Binding a bacterial nucleotidyltransferase with a minibinder

This site on a bacterial nucleotidyltransferase poses a mixed chemical problem. It combines a strand with backbone groups available for hydrogen bonding, a few hydrophobic side chains, and loops and helices bearing both charges. A binder must repay the cost of displacing water from all of them. Here a 66-residue minibinder takes on that task. All structures and binding outcomes are computed, and none has been tested by experiment.

Target sequence: MTSAFERLLADLSEAGVDYILVGGLAVAFCGHVRATEDVDILVQVDDENLARLLEVLAGFGEGAASGLQADDFTLEEGAIRVVEEFPLDIFTQMSGYRYEDLESMTTTRRVNDHTIRHLNIEGLITLKEESLRDKDQMDVAALRRIQEEEE

Starting binder: NEKKERPKIELPRFFKDPKALLEILEKLLEEGKPFITIDFSYFSKEDIEEVLKFLDKKGTVFKFRR

Modelled complex:
Amino acid sequence: MTSAFERLLADLSEAGVDYILVGGLAVAFCGHVRATEDVDILVQVDDENLARLLEVLAGFGEGAASGLQADDFTLEEGAIRVVEEFPLDIFTQMSGYRYEDLESMTTTRRVNDHTIRHLNIEGLITLKEESLRDKDQMDVAALRRIQEEEE
Amino acid sequence: NEKKERPKIELPRFFKDPKALLEILEKLLEEGKPFITIDFSYFSKEDIEEVLKFLDKKGTVFKFRR
């Protein structure tokens, strides 16, 4: 049985959406497992990608995102939050970084029959290392430990 | 049918006053689910989390900036 977030990420991948899973779920995929309820994605801002994204979002949950338009996705800090079975945060820029800045620091993971693209350890550290949040600094410390052990 | 056009509301910036923001959000969400844009630039992380918790209970879509 596929969870709601696994279905969403699979739909994004199958539709060819240029996205990167980030945040706590990506940290968990990299080996630092902790409770997380949000799904966070960083998306490329271009017309064709946003059209594909919006098509997937229209089928997400009960369709709360159906009224979103491409021009709602501006290149700025912050997110569009879609609240369905879980909160989905859609970013266009994080800590000054855009999709294009981070896409070389990604890896994939198979979840059931689907491939999910997420930020790797290097990318997560890049996003989090200047953060003043205690949780982000704890993530960075854990991720650096994992990185050292895998060498 | 109309093209699912949800009213779009951009709230004024609130200077570290999450209670005032929550009161406005409660009123706006009583009659529908507008697409609300909220500027969190002057809010602490804790205040942002409080507002997000409230909005998450309403099952809606919104935009926030930092």

Initially, the binder's third strand pairs with the target's strand from Ala79 to Val83. Each trial makes one mutation in the binder and compares it with the reference, the best design so far.

Trial 1. What does p.Lys63Glu do to affinity for the target?

Prediction: It reduces it sharply. Lys63, on the binder's third strand, forms a salt bridge with target Glu76, hydrogen bonds to Thr74 and the Asp72 backbone, and rests against Ile80. The glutamate variant cannot be placed reliably, probably because it brings negative charge to an already acidic patch.

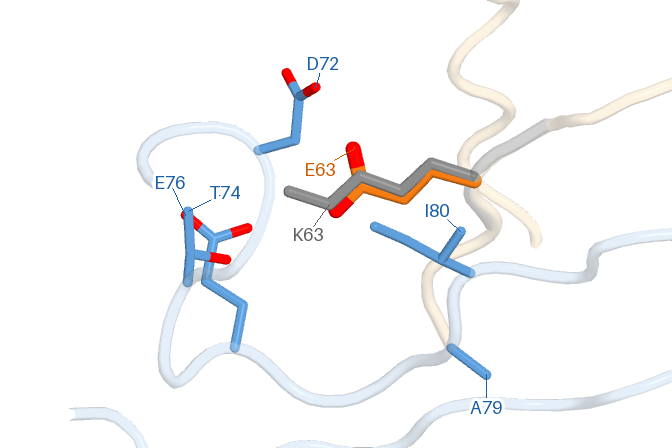
p.Lys63Glu beside target Asp72, Thr74 and Glu76, with the old side chain gray, the new one orange and target residues blue. Throughout, dashed lines are the polar contacts of just the one model drawn; the text counts only contacts that most of the models share.

Trial 2. Does p.Gly59Arg leave binding unchanged?

Prediction: Yes, essentially unchanged. Gly59, in a binder loop, only grazes target Val83. Arginine reaches target Glu84 and Glu85, making a salt bridge and a backbone contact with Glu84, while binder Val61 loses touch with target Ala64. Gains and losses may cancel, and glycine stays.

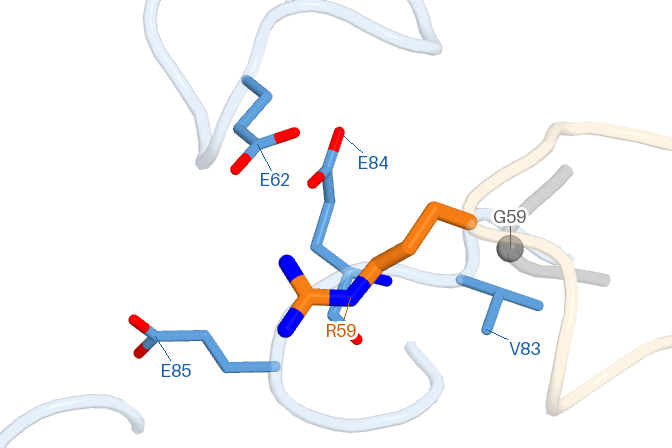
p.Gly59Arg near target Val83, Glu84 and Glu85.

Trial 3. Can p.Thr60Lys be regarded as beneficial for engaging the target?

Prediction: Yes, it is beneficial. Thr60, just before the binder's third strand, pairs backbone to backbone with target Val83. Lysine keeps this pairing, adds another hydrogen bond to that backbone, leans on target Ala64 and forms a salt bridge with Glu84. Its length and charge seem to suit this acidic edge. The mutation joins the reference.

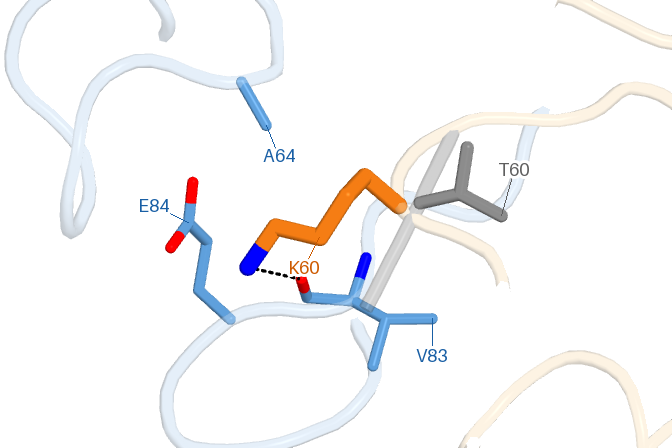
p.Thr60Lys with target Ala64, Val83 and Glu84.

Trial 4. Does p.Phe64Asn push affinity up or down?

Prediction: Down, by a wide margin. Phe64, on the binder's third strand, lies against target Gly78 and Ala79 and shares a backbone hydrogen bond with Ala79. With asparagine, no dependable binding arrangement emerges. A small polar residue probably gives the strand less support than the aromatic ring does.

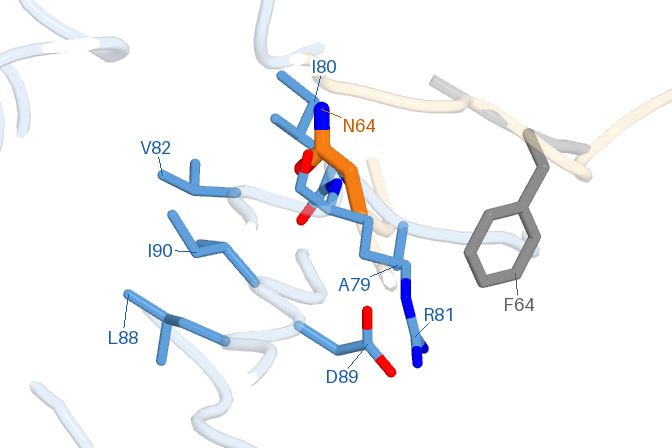
p.Phe64Asn laid onto the earlier pose, near target Ala79, Ile80 and Arg81.

Trial 5. Does p.Lys63Glu, now made alongside Lys60, sacrifice binding strength?

Prediction: Yes, a great deal is sacrificed. The lysine's links to target Asp72, Thr74, Glu76 and Ile80 again give way to an uncertain placement. Lys60 apparently cannot offset this charge reversal.

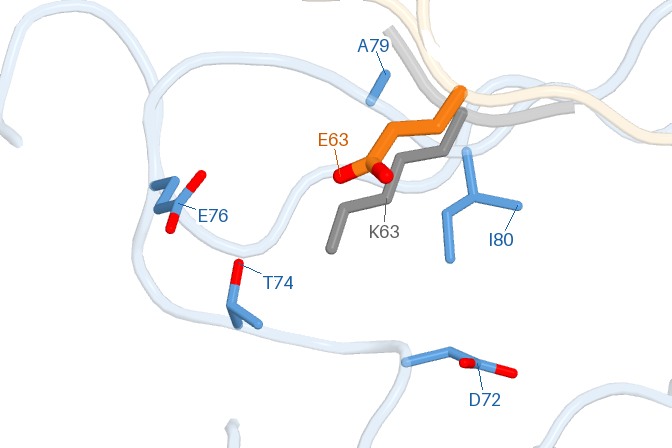
p.Lys63Glu with target Asp72, Thr74, Glu76 and Ile80.

Trial 6. After p.Phe35Leu, does the binder attach better than before?

Prediction: No, it attaches less well. Both residues, on the binder's second strand, contact target Leu68 and Asp72, but the smaller leucine may cover them less fully. Binder Lys60 also loses its extra hydrogen bond to target Val83, although binder Lys8 gains a salt bridge with target Asp71. Phenylalanine stays.

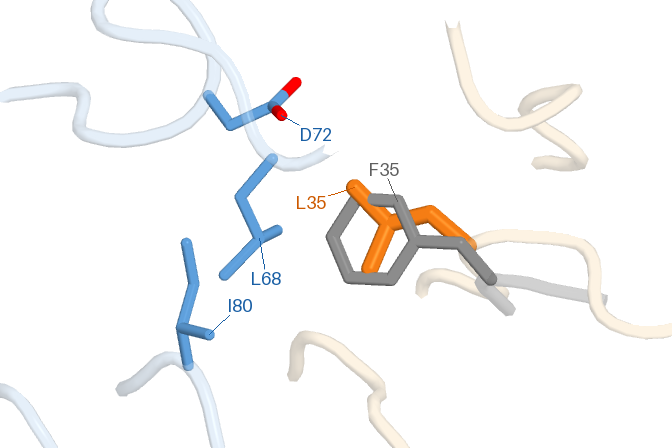
p.Phe35Leu near target Leu68, Asp72 and Ile80.

Trial 7. What does p.Pro7Asn do to affinity?

Prediction: It leaves it about the same. Neither residue in this binder loop contacts the target steadily. Neighboring Arg6 trades the target's Ala64 backbone for Gly67, Gln69 and Asp72, while binder Lys60 loses its Glu84 salt bridge and extra Val83 bond. The exchange appears even, and proline stays.

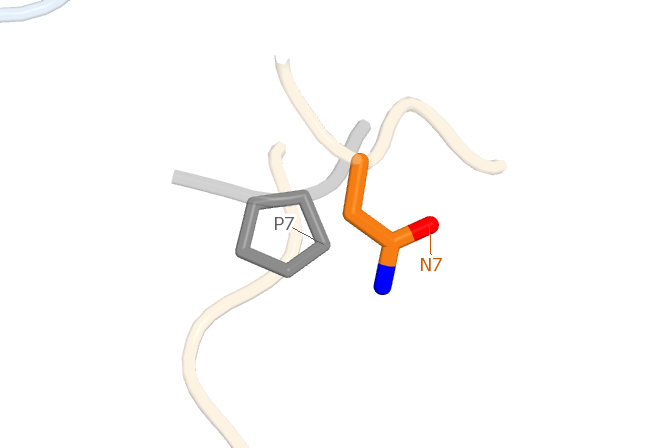
p.Pro7Asn, with no target residue close enough to draw.

Trial 8. Does p.Lys45Phe leave binding unchanged?

Prediction: Yes, more or less. Lysine and phenylalanine, on the binder's second helix, both rest against target Arg133, so this contact seems not to depend on charge. Binder Lys60 again drops its extra bond to target Val83. The reference keeps Lys45.

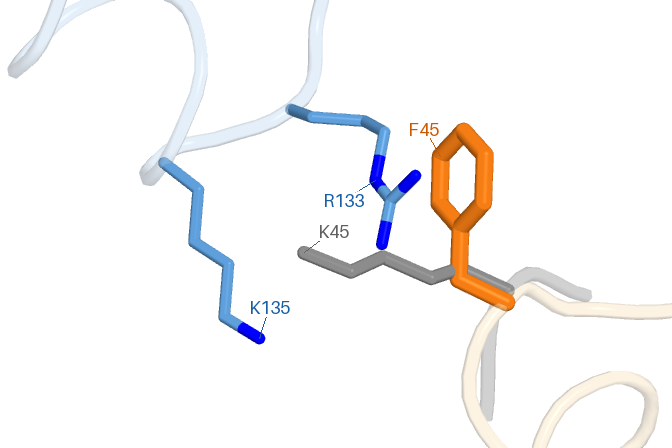
p.Lys45Phe beside target Arg133 and Lys135.

Trial 9. Is p.Lys4Ile beneficial for engaging the target?

Prediction: Yes, it is. Lys4, in the binder's N-terminal loop, has no lasting target contact. Ile4 and binder Glu2 both hydrogen bond through their backbones to target Ser66. The branched side chain may help indirectly, by favoring an extended chain. Ile4 joins Lys60 in the reference.

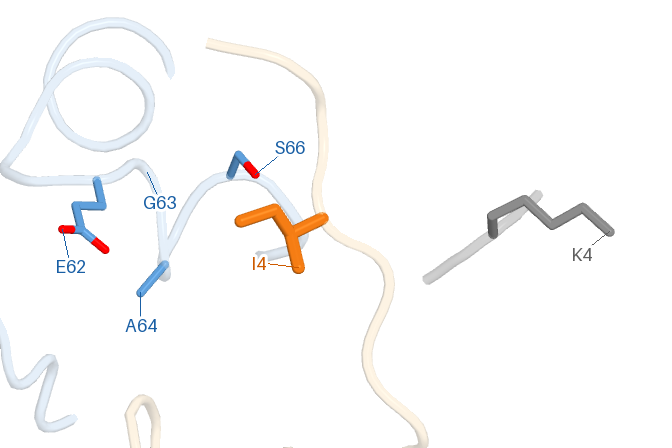
p.Lys4Ile near target Ala64 and Ser66, with the old binder laid onto the new pose.

Trial 10. Which way does p.Phe62Tyr push affinity?

Prediction: Steeply down. Phe62, on the binder's third strand, pairs through its backbone with target Arg81. Tyrosine retains that bond and adds packing and a hydrogen bond with Arg81, but binder Glu2 loses target Ser66 and Lys60 loses its extra Val83 bond. The hydroxyl may disturb the fit, though these contacts hardly explain so large a drop.

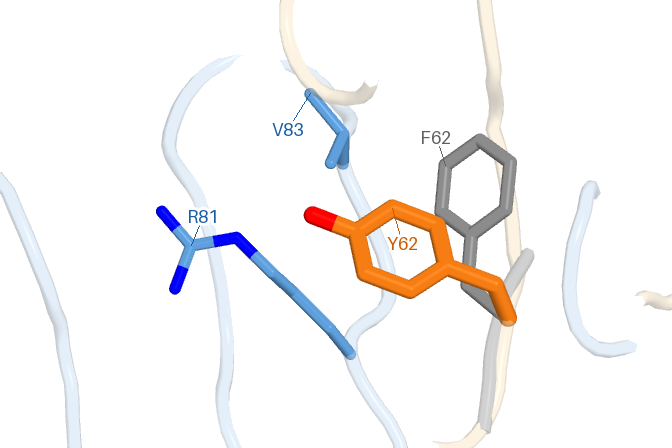
p.Phe62Tyr beside target Arg81 and Val83.

Trial 11. Does p.Asn1Asp sacrifice binding strength?

Prediction: Yes, strength is sacrificed. Asn1, at the binder's tip, hydrogen bonds to the target's Ala58 backbone and touches Gly63. Aspartate holds neither contact, and binder Glu2 releases target Ser66. A plausible cause is that a carboxylate cannot donate a hydrogen bond as the amide can.

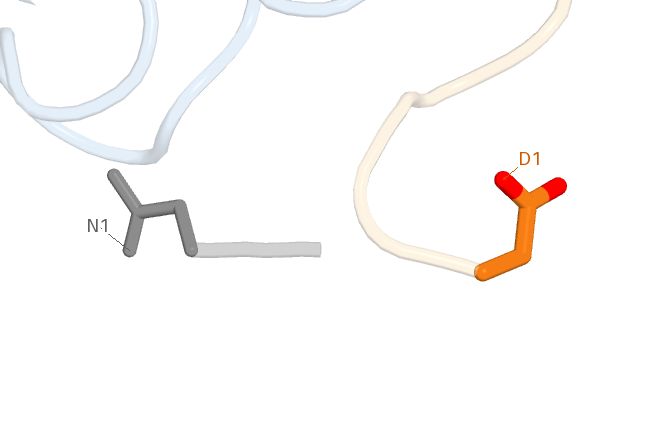
p.Asn1Asp, with the old binder laid onto the new pose and no target residue close enough to draw.

Trial 12. Does the binder attach better after p.Arg65Gln?

Prediction: No, far less well. Arg65, ending the binder's third strand, forms a salt bridge with target Glu76. Glutamine still touches Glu76 but offers only a neutral hydrogen bond. Binder Arg66 loses its backbone pairing with target Glu77, and binder Glu2 its bond to Ser66. Positive charge likely secures this end of the strand.

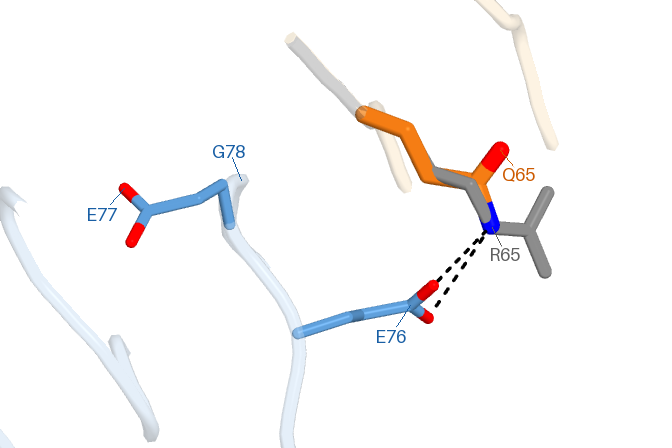
p.Arg65Gln near target Glu76, Glu77 and Gly78.

Trial 13. What does p.Arg6Lys do to affinity?

Prediction: It reduces it greatly. Arg6, in the binder's N-terminal loop, hydrogen bonds to the target's Ala64 backbone. Lysine makes no steady contact, and binder Glu2 and Ile4 both release target Ser66. Since charge is conserved, arginine's reach and multiple hydrogen bond donors probably matter.

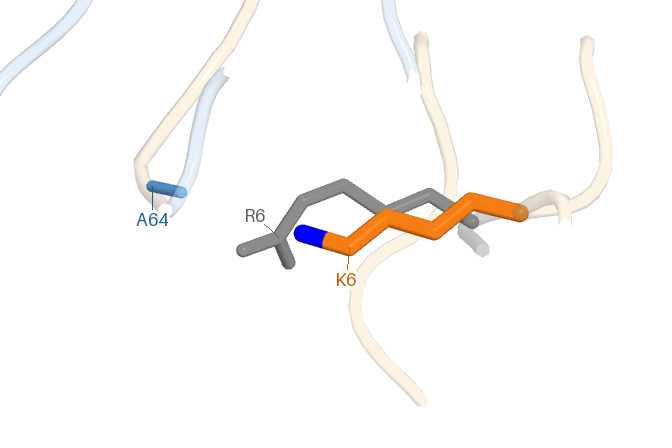
p.Arg6Lys beside target Ala64.

Trial 14. Does p.Lys58Asn leave binding unchanged?

Prediction: No, binding goes up. Neither residue, at the end of the binder's second helix, holds a target contact, and binder Glu2 even loses its bond to target Ser66. The contacts do not explain the gain. Asn58 joins Ile4 and Lys60 in the reference.

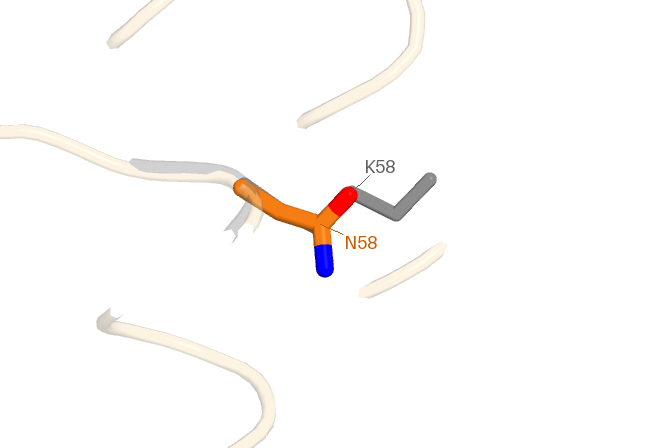
p.Lys58Asn, with no target residue near enough to show.

Trial 15. Can p.Lys8Leu be regarded as beneficial?

Prediction: No, it is highly detrimental. Lys8, on the binder's first strand, forms a salt bridge with target Asp72, whereas leucine finds no stable partner. Binder Arg6 leaves target Ala64 for Gly67 and Asp72, and binder Ile4 releases target Ser66. Lys8 thus appears to help position the whole N-terminal segment.

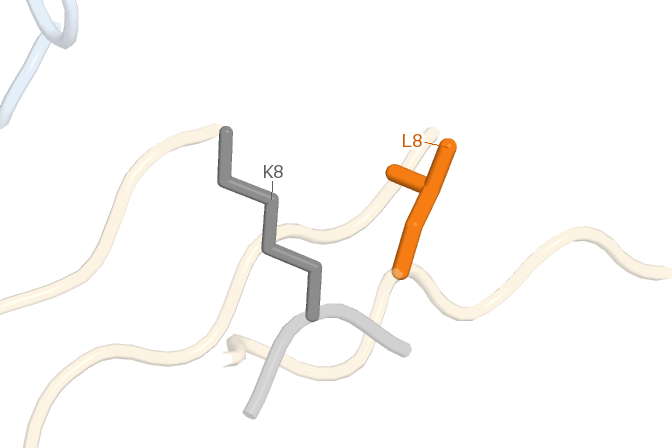
p.Lys8Leu, with the old binder laid onto the new pose and no target residue close enough to draw.

Trial 16. Does p.Lys45Arg push affinity up or down?

Prediction: Neither direction, it seems. Both side chains extend from the binder's second helix to touch target Arg133. Lysine sits near the like charge of target Lys135, and arginine near that of Arg133. As with phenylalanine, the position appears tolerant, and lysine stays.

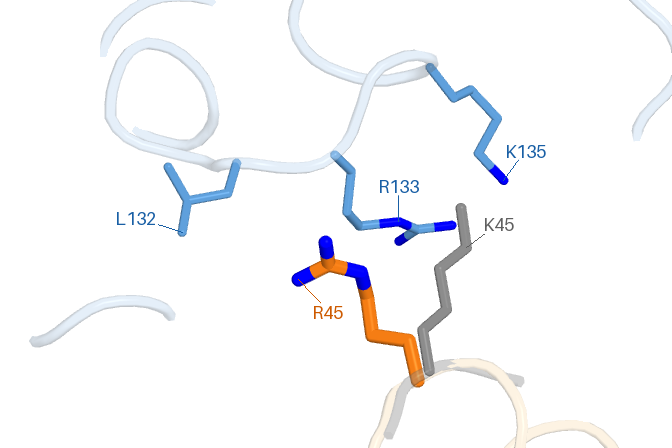
p.Lys45Arg near target Leu132, Arg133 and Lys135.

The best design overall carries p.Lys4Ile, p.Lys58Asn and p.Thr60Lys. It is predicted to bind far better than the start, with a confidently modelled interface.

Final binder: NEKIERPKIELPRFFKDPKALLEILEKLLEEGKPFITIDFSYFSKEDIEEVLKFLDKNGKVFKFRR

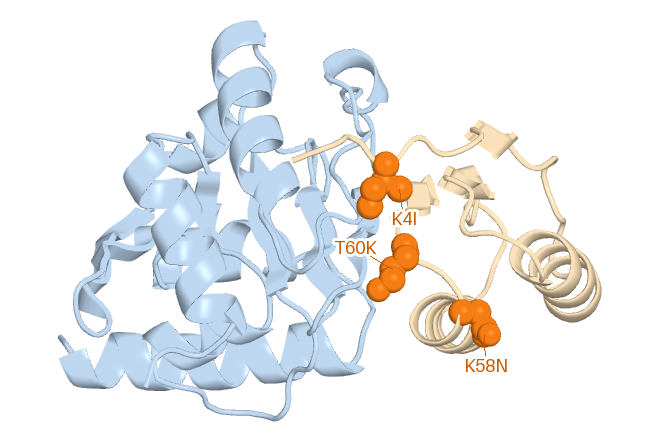
The final complex, with the target pale blue, the binder pale orange and side chains that differ from the start as orange spheres.

The predictions favor a binder that pairs its backbone with target Ala79, Arg81 and Val83, using phenylalanines at binder positions 62 and 64. Binder Phe35 and Val61 cover target Leu68, while Leu52 and Asp56 meet target Arg81. The acidic patch calls for positive side chains: binder Lys8 for target Asp72, and Lys63 and Arg65 for Glu76. Lysine is also favored at binder position 60, where it still touches target Ala64 in the final model, although its Glu84 salt bridge does not persist.

Along the target's loop around Ala64 and Ser66, the models prefer binder Asn1, Ile4 and Arg6. Asn58 is favored without any direct contact, and binder positions 7, 45 and 59 accept the alternatives tried. The predictions argue against removing or reversing the positive charges facing the acidic patch, replacing the phenylalanines with the smaller or more polar residues tried, and assuming that similar side chains are interchangeable.